User: Which surface of the DUF3906 domain-containing protein are we covering with this antibody Fv?

Target: MYLYRMEVTIEGDRIPVIVAAENDQAAFSLVDVELEKYFLKPPEVDDATLYEKKRIHRGGGFVLPPKETG

Starting Fv: VH: EVQLVQSGAEVKKPGASVKVSCKASGYTFRFANIHWVRQAPGQGLEWIGGIYPGTGKAYYRRKFQGRVTMTADTSTSTVYMELSSLRSEDTAVYYCARIPVYDIKPIYGLGYWGQGTLVTVSS VL: DVQVTQSPSSLSASVGDRVTITCRSSQSLLSSNGFNLLSWYLHKPGKAPQLLIYDASNRLSGVPDRFSGSGSGTDFTLTISSLQPEDFATYYCLQTLTRPRTFGQGTKVEIK

Modelled complex:
Amino acid sequence: MYLYRMEVTIEGDRIPVIVAAENDQAAFSLVDVELEKYFLKPPEVDDATLYEKKRIHRGGGFVLPPKETG
Amino acid sequence: EVQLVQSGAEVKKPGASVKVSCKASGYTFRFANIHWVRQAPGQGLEWIGGIYPGTGKAYYRRKFQGRVTMTADTSTSTVYMELSSLRSEDTAVYYCARIPVYDIKPIYGLGYWGQGTLVTVSS
Amino acid sequence: DVQVTQSPSSLSASVGDRVTITCRSSQSLLSSNGFNLLSWYLHKPGKAPQLLIYDASNRLSGVPDRFSGSGSGTDFTLTISSLQPEDFATYYCLQTLTRPRTFGQGTKVEIK
């Protein structure tokens, strides 16, 4: 099991997404599932990028630094 | 260094299909989408569509909808673009491209490009 | 679809000249998170396009300082401060705010 830190682009907005999944392919699929829960309609994802992943056994997390400019 | 290596030039008759491959570096293959761009002789650059290699989900420009299919093979780090019902105006150089990802940080611009594949459609 | 129009379509210039190319979008390219989704590319015959500028103003690592991008919303500019022999090429802007991704028509920079 891994914790994934990802970022998606929807209408130019860069939206961080965190999912827990067994592998990379499952993580990309879960991004769509979690976005559908968050939005009333399935959004059109332009890009999906994996930032970080870490293996988890007893717990884990990411520190999300302040947003970077360009 | 990330490289995108495309299949060789092809000559086709009108009505045929062409399938162009684009092989990417394995580790970063799943981290960003592959986009396809073409340039017809004397014309500008035209975006065709893109694919999420991790899931195989593809999306196309409307004018190509129904004629283009994009697929990914994760085991070989390769994406494919197939264009069917070829017309003479489909004669172009076809490029695959993606955003760079440096130390898992994306750069949101098409920084990695394949060498291009010339597809010629002639009777 | 978002239209992106470049100006001029072509220009003639000499080595050392300052060159300015504009890109105008039919709608704002500024995302709600504050990113301008416009990039600039250099394209030479027989070679793949080369990314110069992303997010309107950020120069990609390895791109010479003479290239700069500016603008926000609908109006964007690529400037080459002192044209070099290797800069004679066709330049494109690309918007990525909405699908389809759309290139400008291109600006050909030729030797005077």
């Amino acid at each position: 099991m891994y914790l994934y830190r990802m970022e998606v682009t929807i209408e130019g907005d860069r939206i961080p997404v965190i999912v827990a999944a067994e592998n990379d392919q499952a993580a990309f699929s879960l991004v769509d599932v979690e976005l559908e829960k968050y939005f009333l309609k399935p959004p059109e994802v332009d890009d999906a990028t994996l930032y970080e992943k870490k293996r988890i056994h007893r717990g884990g997390g990411f520190v999300l630094p302040p947003k970077e400019t360009g | 260094e990330v490289q995108l290596v495309q299949s060789g030039a092809e000559v086709k008759k009108p009505g045929a299909s062409v399938k162009v491959s684009c092989k990417a570096s394995g580790y970063t293959f799943r981290f960003a989408n592959i986009h396809w761009v073409r340039q017809a002789p004397g014309q500008g650059l035209e975006w065709i569509g893109g694919i999420y290699p991790g899931t195989g989900k593809a999306y196309y420009r409307r004018k190509f909808q129904g004629r283009v299919t994009m697929t990914a093979d994760t085991s070989t780090s390769t994406v494919y673009m197939e264009l069917s019902s070829l017309r003479s105006e489909d004669t172009a150089v076809y490029y695959c491209a993606r955003i760079p990802v440096y130390d898992i940080k994306p750069i949101y611009g098409l920084g990695y490009w394949g060498q291009g594949t010339l597809v010629t459609v002639s009777s | 679809d978002v239209q992106v129009t470049q100006s001029p379509s072509s220009l003639s210039a000499s080595v050392g000249d300052r060159v300015t190319i504009t890109c105008r979008s039919s709608q704002s390219l500024l995302s709600s998170n504050g990113f301008n989704l416009l990039s600039w590319y250099l394209h030479k015959p027989g070679k793949a396009p080369q990314l110069l500028i992303y997010d309107a103003s950020n120069r990609l690592s390895g791109v010479p300082d003479r290239f700069s991008g500016s603008g926000s919303g609908t109006d964007f500019t690529l400037t080459i401060s002192s044209l070099q022999p290797e800069d004679f090429a066709t330049y494109y802007c690309l918007q990525t705010l909405t699908r389809p991704r759309t290139f400008g028509q291109g600006t050909k920079v030729e030797i005077k």

Reply: The site is mostly beta strands, with neighboring loops and part of a helix, and it mixes acidic side chains with hydrophobic patches. However believable, the structures and binding effects here are computed, not measured. HC and LC denote the antibody's heavy and light chains, each numbered sequentially.

User: What does HC P106W do in CDR-H3?

Reply: The starting Fv, our template, cannot be placed reliably on the target, so its contacts, including those of HC Pro106, are unknown. The swap is predicted to weaken binding. The variant's placement is also uncertain, but losing proline's backbone constraint may loosen the loop.

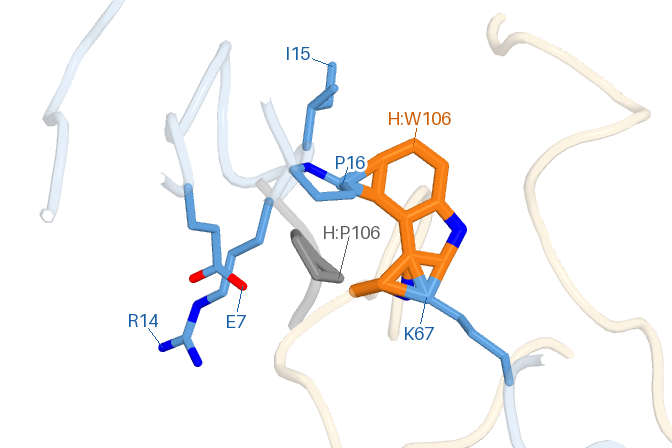
HC P106W, with the old binder laid onto the new pose, shows the old side chain in gray, the new in orange, and target Glu7, Arg14, Ile15, Pro16 and Lys67 in blue. Throughout, dashed lines are the polar contacts of just the one model drawn; the text follows the consensus of the predictions, so the two can differ.

User: And HC Y108E, in the same loop?

Reply: HC Tyr108 has no assignable partners in this template. Computed binding goes down. A carboxylate replaces an aromatic ring, though no dependable structure shows why that matters.

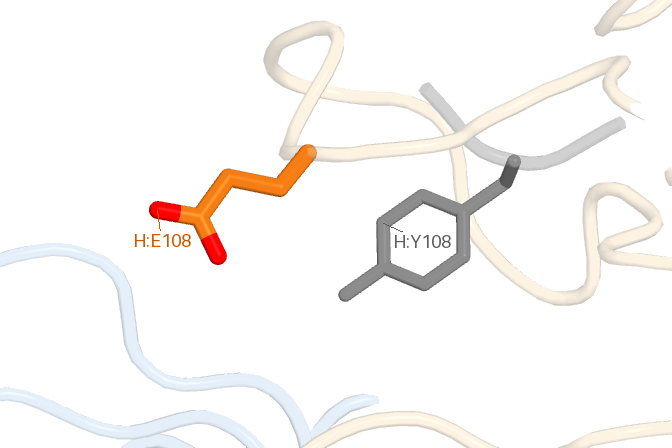
HC Y108E is shown with the old binder laid onto the new pose and no target residue near enough to draw.

User: What about LC Y54D, in the framework?

Reply: What LC Tyr54 touches is unclear. The variant is inferior by the score. Its binding mode is unresolved too, so contacts cannot explain the result.

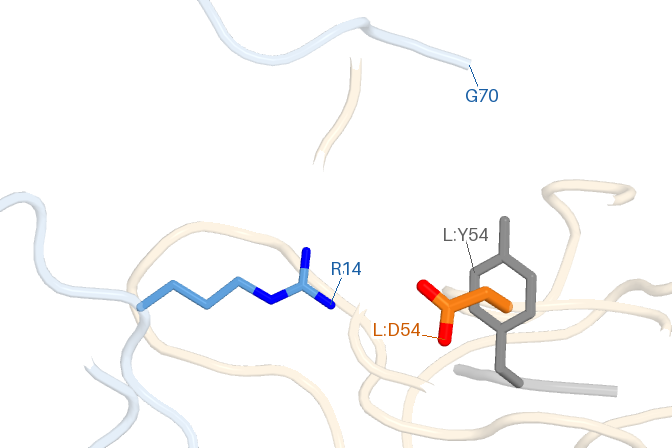
LC Y54D is shown with target Arg14 and Gly70.

User: How does HC P106E fare?

Reply: Against the same template, with the proline's partners unknown, it is a predicted loss. Glutamate cannot be placed either; like tryptophan, it frees a backbone that proline restrains.

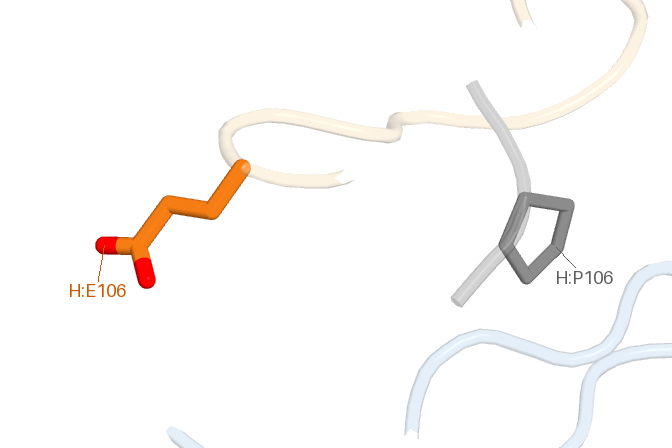
HC P106E appears with the old binder overlaid on the new pose and no target residue within drawing range.

User: And HC P106T?

Reply: Starting from that same unplaced proline, computed binding falls, and no clear pose emerges. Aromatic, acidic and small polar replacements all lose, suggesting that the proline ring itself matters.

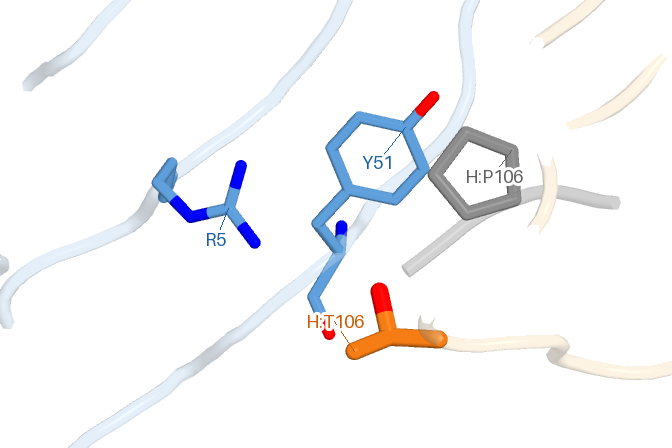
HC P106T appears with target Arg5 and Tyr51, the old binder overlaid on the new pose.

User: What happens with LC F35R, in CDR-L1?

Reply: The neighbors of LC Phe35 are undetermined here. This swap is predicted to weaken binding. A flexible cation replaces a flat hydrophobic ring, but the model is too uncertain to supply a cause.

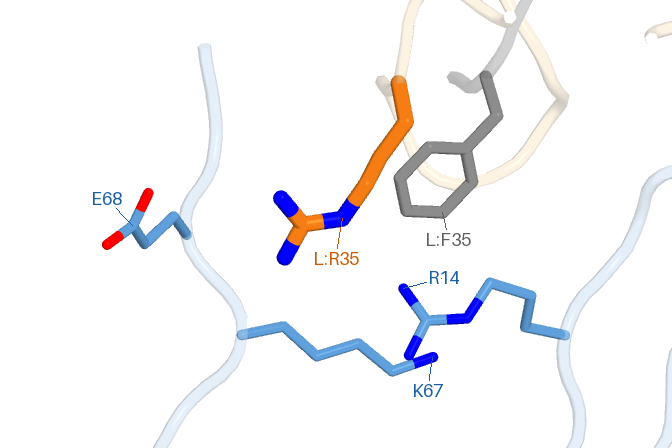
LC F35R is drawn with target Arg14, Lys67 and Glu68.

User: How about HC N33S, in CDR-H1?

Reply: HC Asn33 has no trustworthy contacts to compare, and the variant is inferior by the score. Serine's shorter reach could cost hydrogen bonds, though its placement is too doubtful to tell.

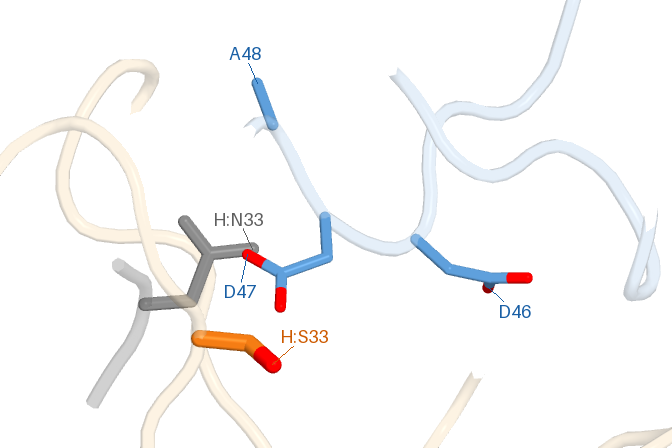
HC N33S is drawn with target Asp46, Asp47 and Ala48.

User: What does LC F35D give?

Reply: With the phenylalanine's partners still unknown, the result is a predicted loss. Aspartate's contacts are equally obscure. Since both charges lose here, the position may prefer an uncharged or aromatic side chain.

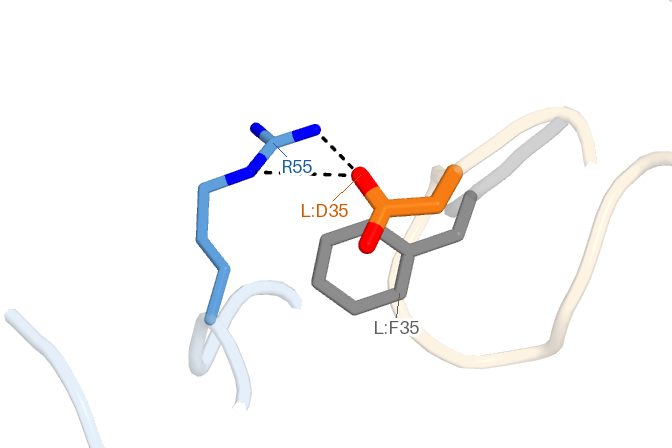
LC F35D is shown with target Arg55, the old binder superimposed on the new pose.

User: And LC L37F, further along CDR-L1?

Reply: LC Leu37 cannot be located against the target in this template. Computed binding drops. The larger ring might crowd its surroundings, but there is no reliable pose to check.

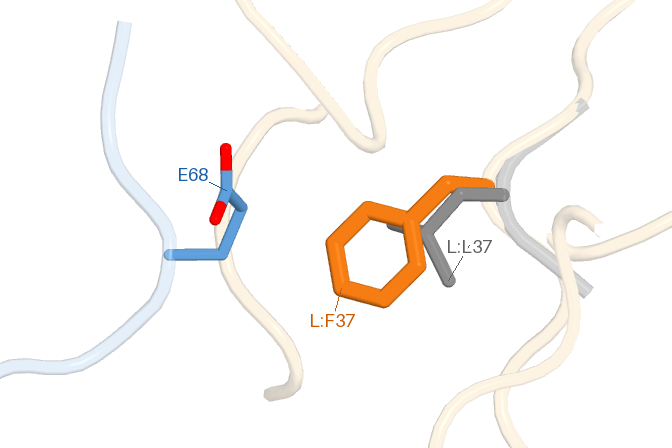
LC L37F is shown with target Glu68, the old binder superimposed on the new pose.

User: What about HC I104L, in CDR-H3?

Reply: The contacts of HC Ile104 are unknown. The swap brings a large predicted gain, and this variant becomes the template. The complex now has a well-defined pose, with HC Leu104 resting against target Glu52. Leucine branches one carbon further from the backbone than isoleucine, which may let the loop settle against the strands. That single contact hardly explains the size of the gain.

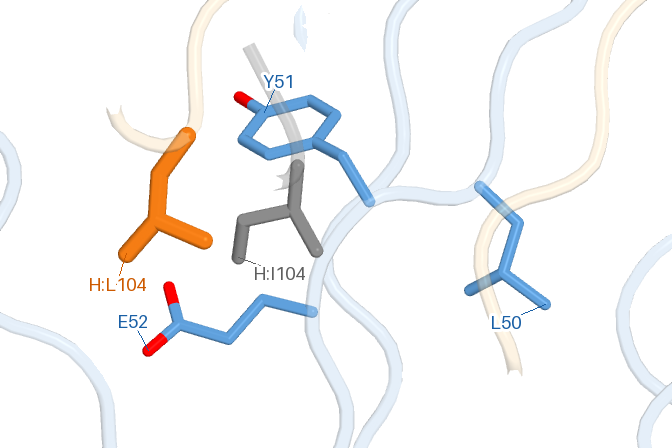
HC I104L is drawn with target Leu50, Tyr51 and Glu52.

User: How does HC R30Q compare?

Reply: In CDR-H1, HC Arg30 lies against target Tyr51. The variant is superior by the score and becomes the template, keeping HC Leu104. HC Gln30 touches the same tyrosine, so the contacts leave the gain unexplained. Perhaps arginine's charge, which has no salt bridge to the target, is costly at this spot.

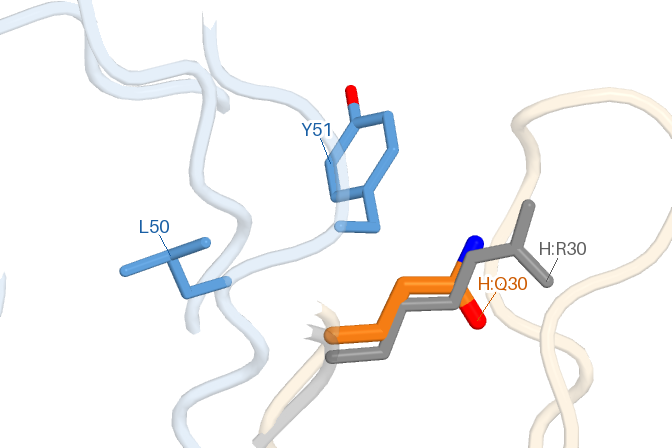
HC R30Q is drawn with target Leu50 and Tyr51.

User: And next door, HC F31S?

Reply: HC Phe31 nestles against target Asp24, Phe28 and Leu50, and its backbone hydrogen-bonds to that of Leu50. The swap is predicted to weaken binding, so the template stays. Serine keeps the backbone bond and the Phe28 contact but loses the packing against Asp24 and Leu50. It is probably too small to fill this space between helix and strand.

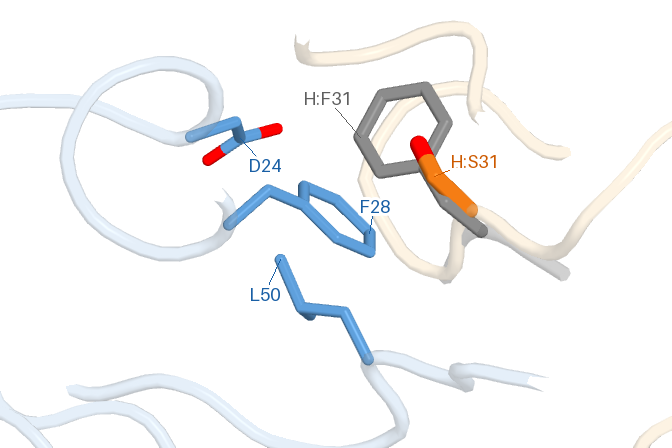
HC F31S is shown with target Asp24, Phe28 and Leu50.

User: What does HC P106H do in this template?

Reply: Here HC Pro106 sits against target Glu7, Thr49 and Tyr51. Computed binding goes down sharply, and the variant no longer has a dependable pose. Proline likely both shapes CDR-H3 and fits compactly on the strands, consistent with the losses for tryptophan, glutamate and threonine.

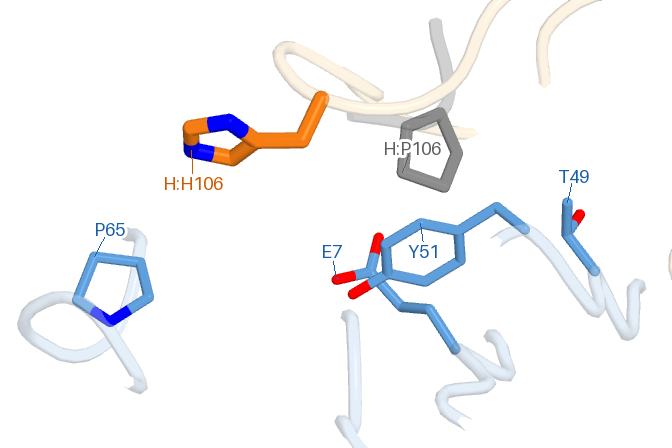
HC P106H appears with target Glu7, Thr49, Tyr51 and Pro65, the variant laid onto the template's pose.

User: How about HC Q30W?

Reply: HC Gln30 leans on target Tyr51. Computed binding is about unchanged, and the template keeps glutamine. Tryptophan also meets Tyr51, while elsewhere LC Arg99 gains a salt bridge to target Glu44, with no net benefit. Two very different neutral residues do similarly here, suggesting that shedding arginine's charge matters more than size.

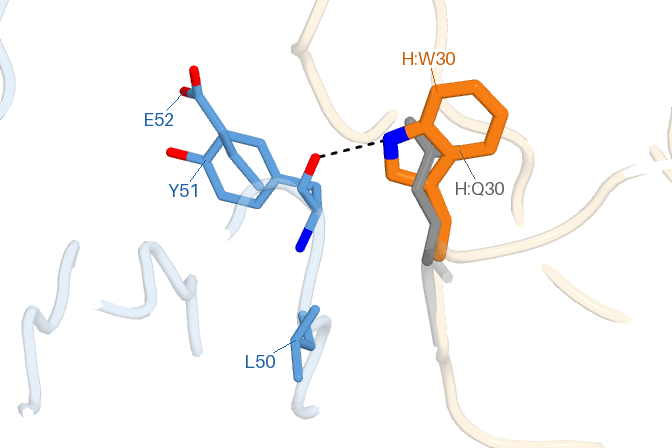
HC Q30W is shown with target Leu50, Tyr51 and Glu52.

User: And HC F31Y?

Reply: HC Phe31 again starts against target Asp24, Phe28 and Leu50, with its backbone bond to Leu50. The swap is predicted to strengthen binding and is carried forward. Tyrosine preserves those contacts and adds a hydrogen bond to target Asp24. The ring probably fills the space that serine leaves open, while its hydroxyl suits the acidic rim.

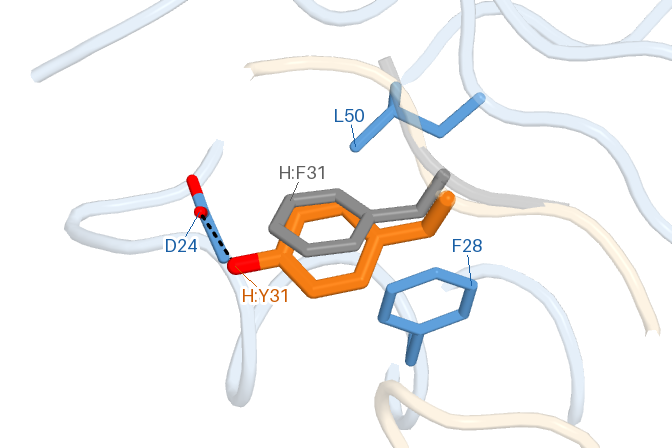
HC F31Y is shown with target Asp24, Phe28 and Leu50.

User: Which variant is best overall?

Reply: HC I104L + R30Q + F31Y, with LC unchanged, is far superior to the start by the score and has a confidently modelled interface.

Final Fv: VH: EVQLVQSGAEVKKPGASVKVSCKASGYTFQYANIHWVRQAPGQGLEWIGGIYPGTGKAYYRRKFQGRVTMTADTSTSTVYMELSSLRSEDTAVYYCARIPVYDLKPIYGLGYWGQGTLVTVSS VL: DVQVTQSPSSLSASVGDRVTITCRSSQSLLSSNGFNLLSWYLHKPGKAPQLLIYDASNRLSGVPDRFSGSGSGTDFTLTISSLQPEDFATYYCLQTLTRPRTFGQGTKVEIK

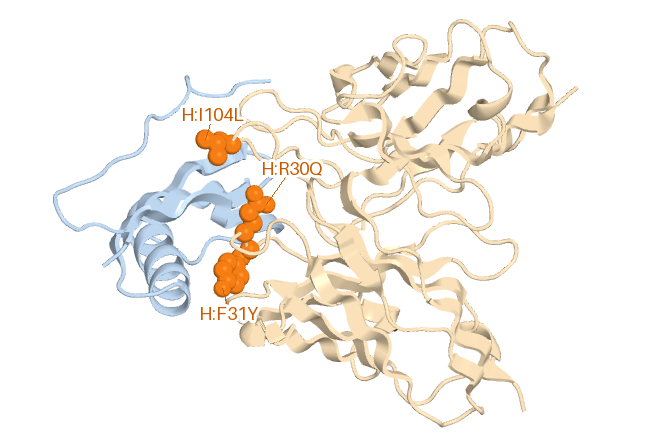
The whole final complex shows the target in pale blue, the binder in pale orange, and side chains that differ from the start as orange spheres.

User: What does this target want from a binder?

Reply: The predictions favor close packing around target Tyr51 and Glu52, with leucine over isoleucine at HC 104, proline at HC 106 and a neutral residue at HC 30. At HC 31 they favor an aromatic ring against target Phe28 and Leu50, preferably tyrosine, which also bonds to Asp24.

Polar contacts surround that patch in the final model. HC Asn33 and His35 hydrogen-bond to target Asp47, and HC Tyr108 to target Glu7. Salt bridges join LC Arg99 to target Asp46, LC Arg101 to target Asp47, LC Asp55 to target Arg14, and HC Lys105 to target Glu68, though no swap tests those bridges. LC Phe35 covers target Arg14 and the C-terminal tail, while LC Leu37 meets target Gly12.

The predictions argue against replacing HC Pro106 or shrinking HC 31 to serine. With less structural support, they also disfavor either charge at LC 35, acids at HC 108 or LC 54, serine at HC 33 and phenylalanine at LC 37.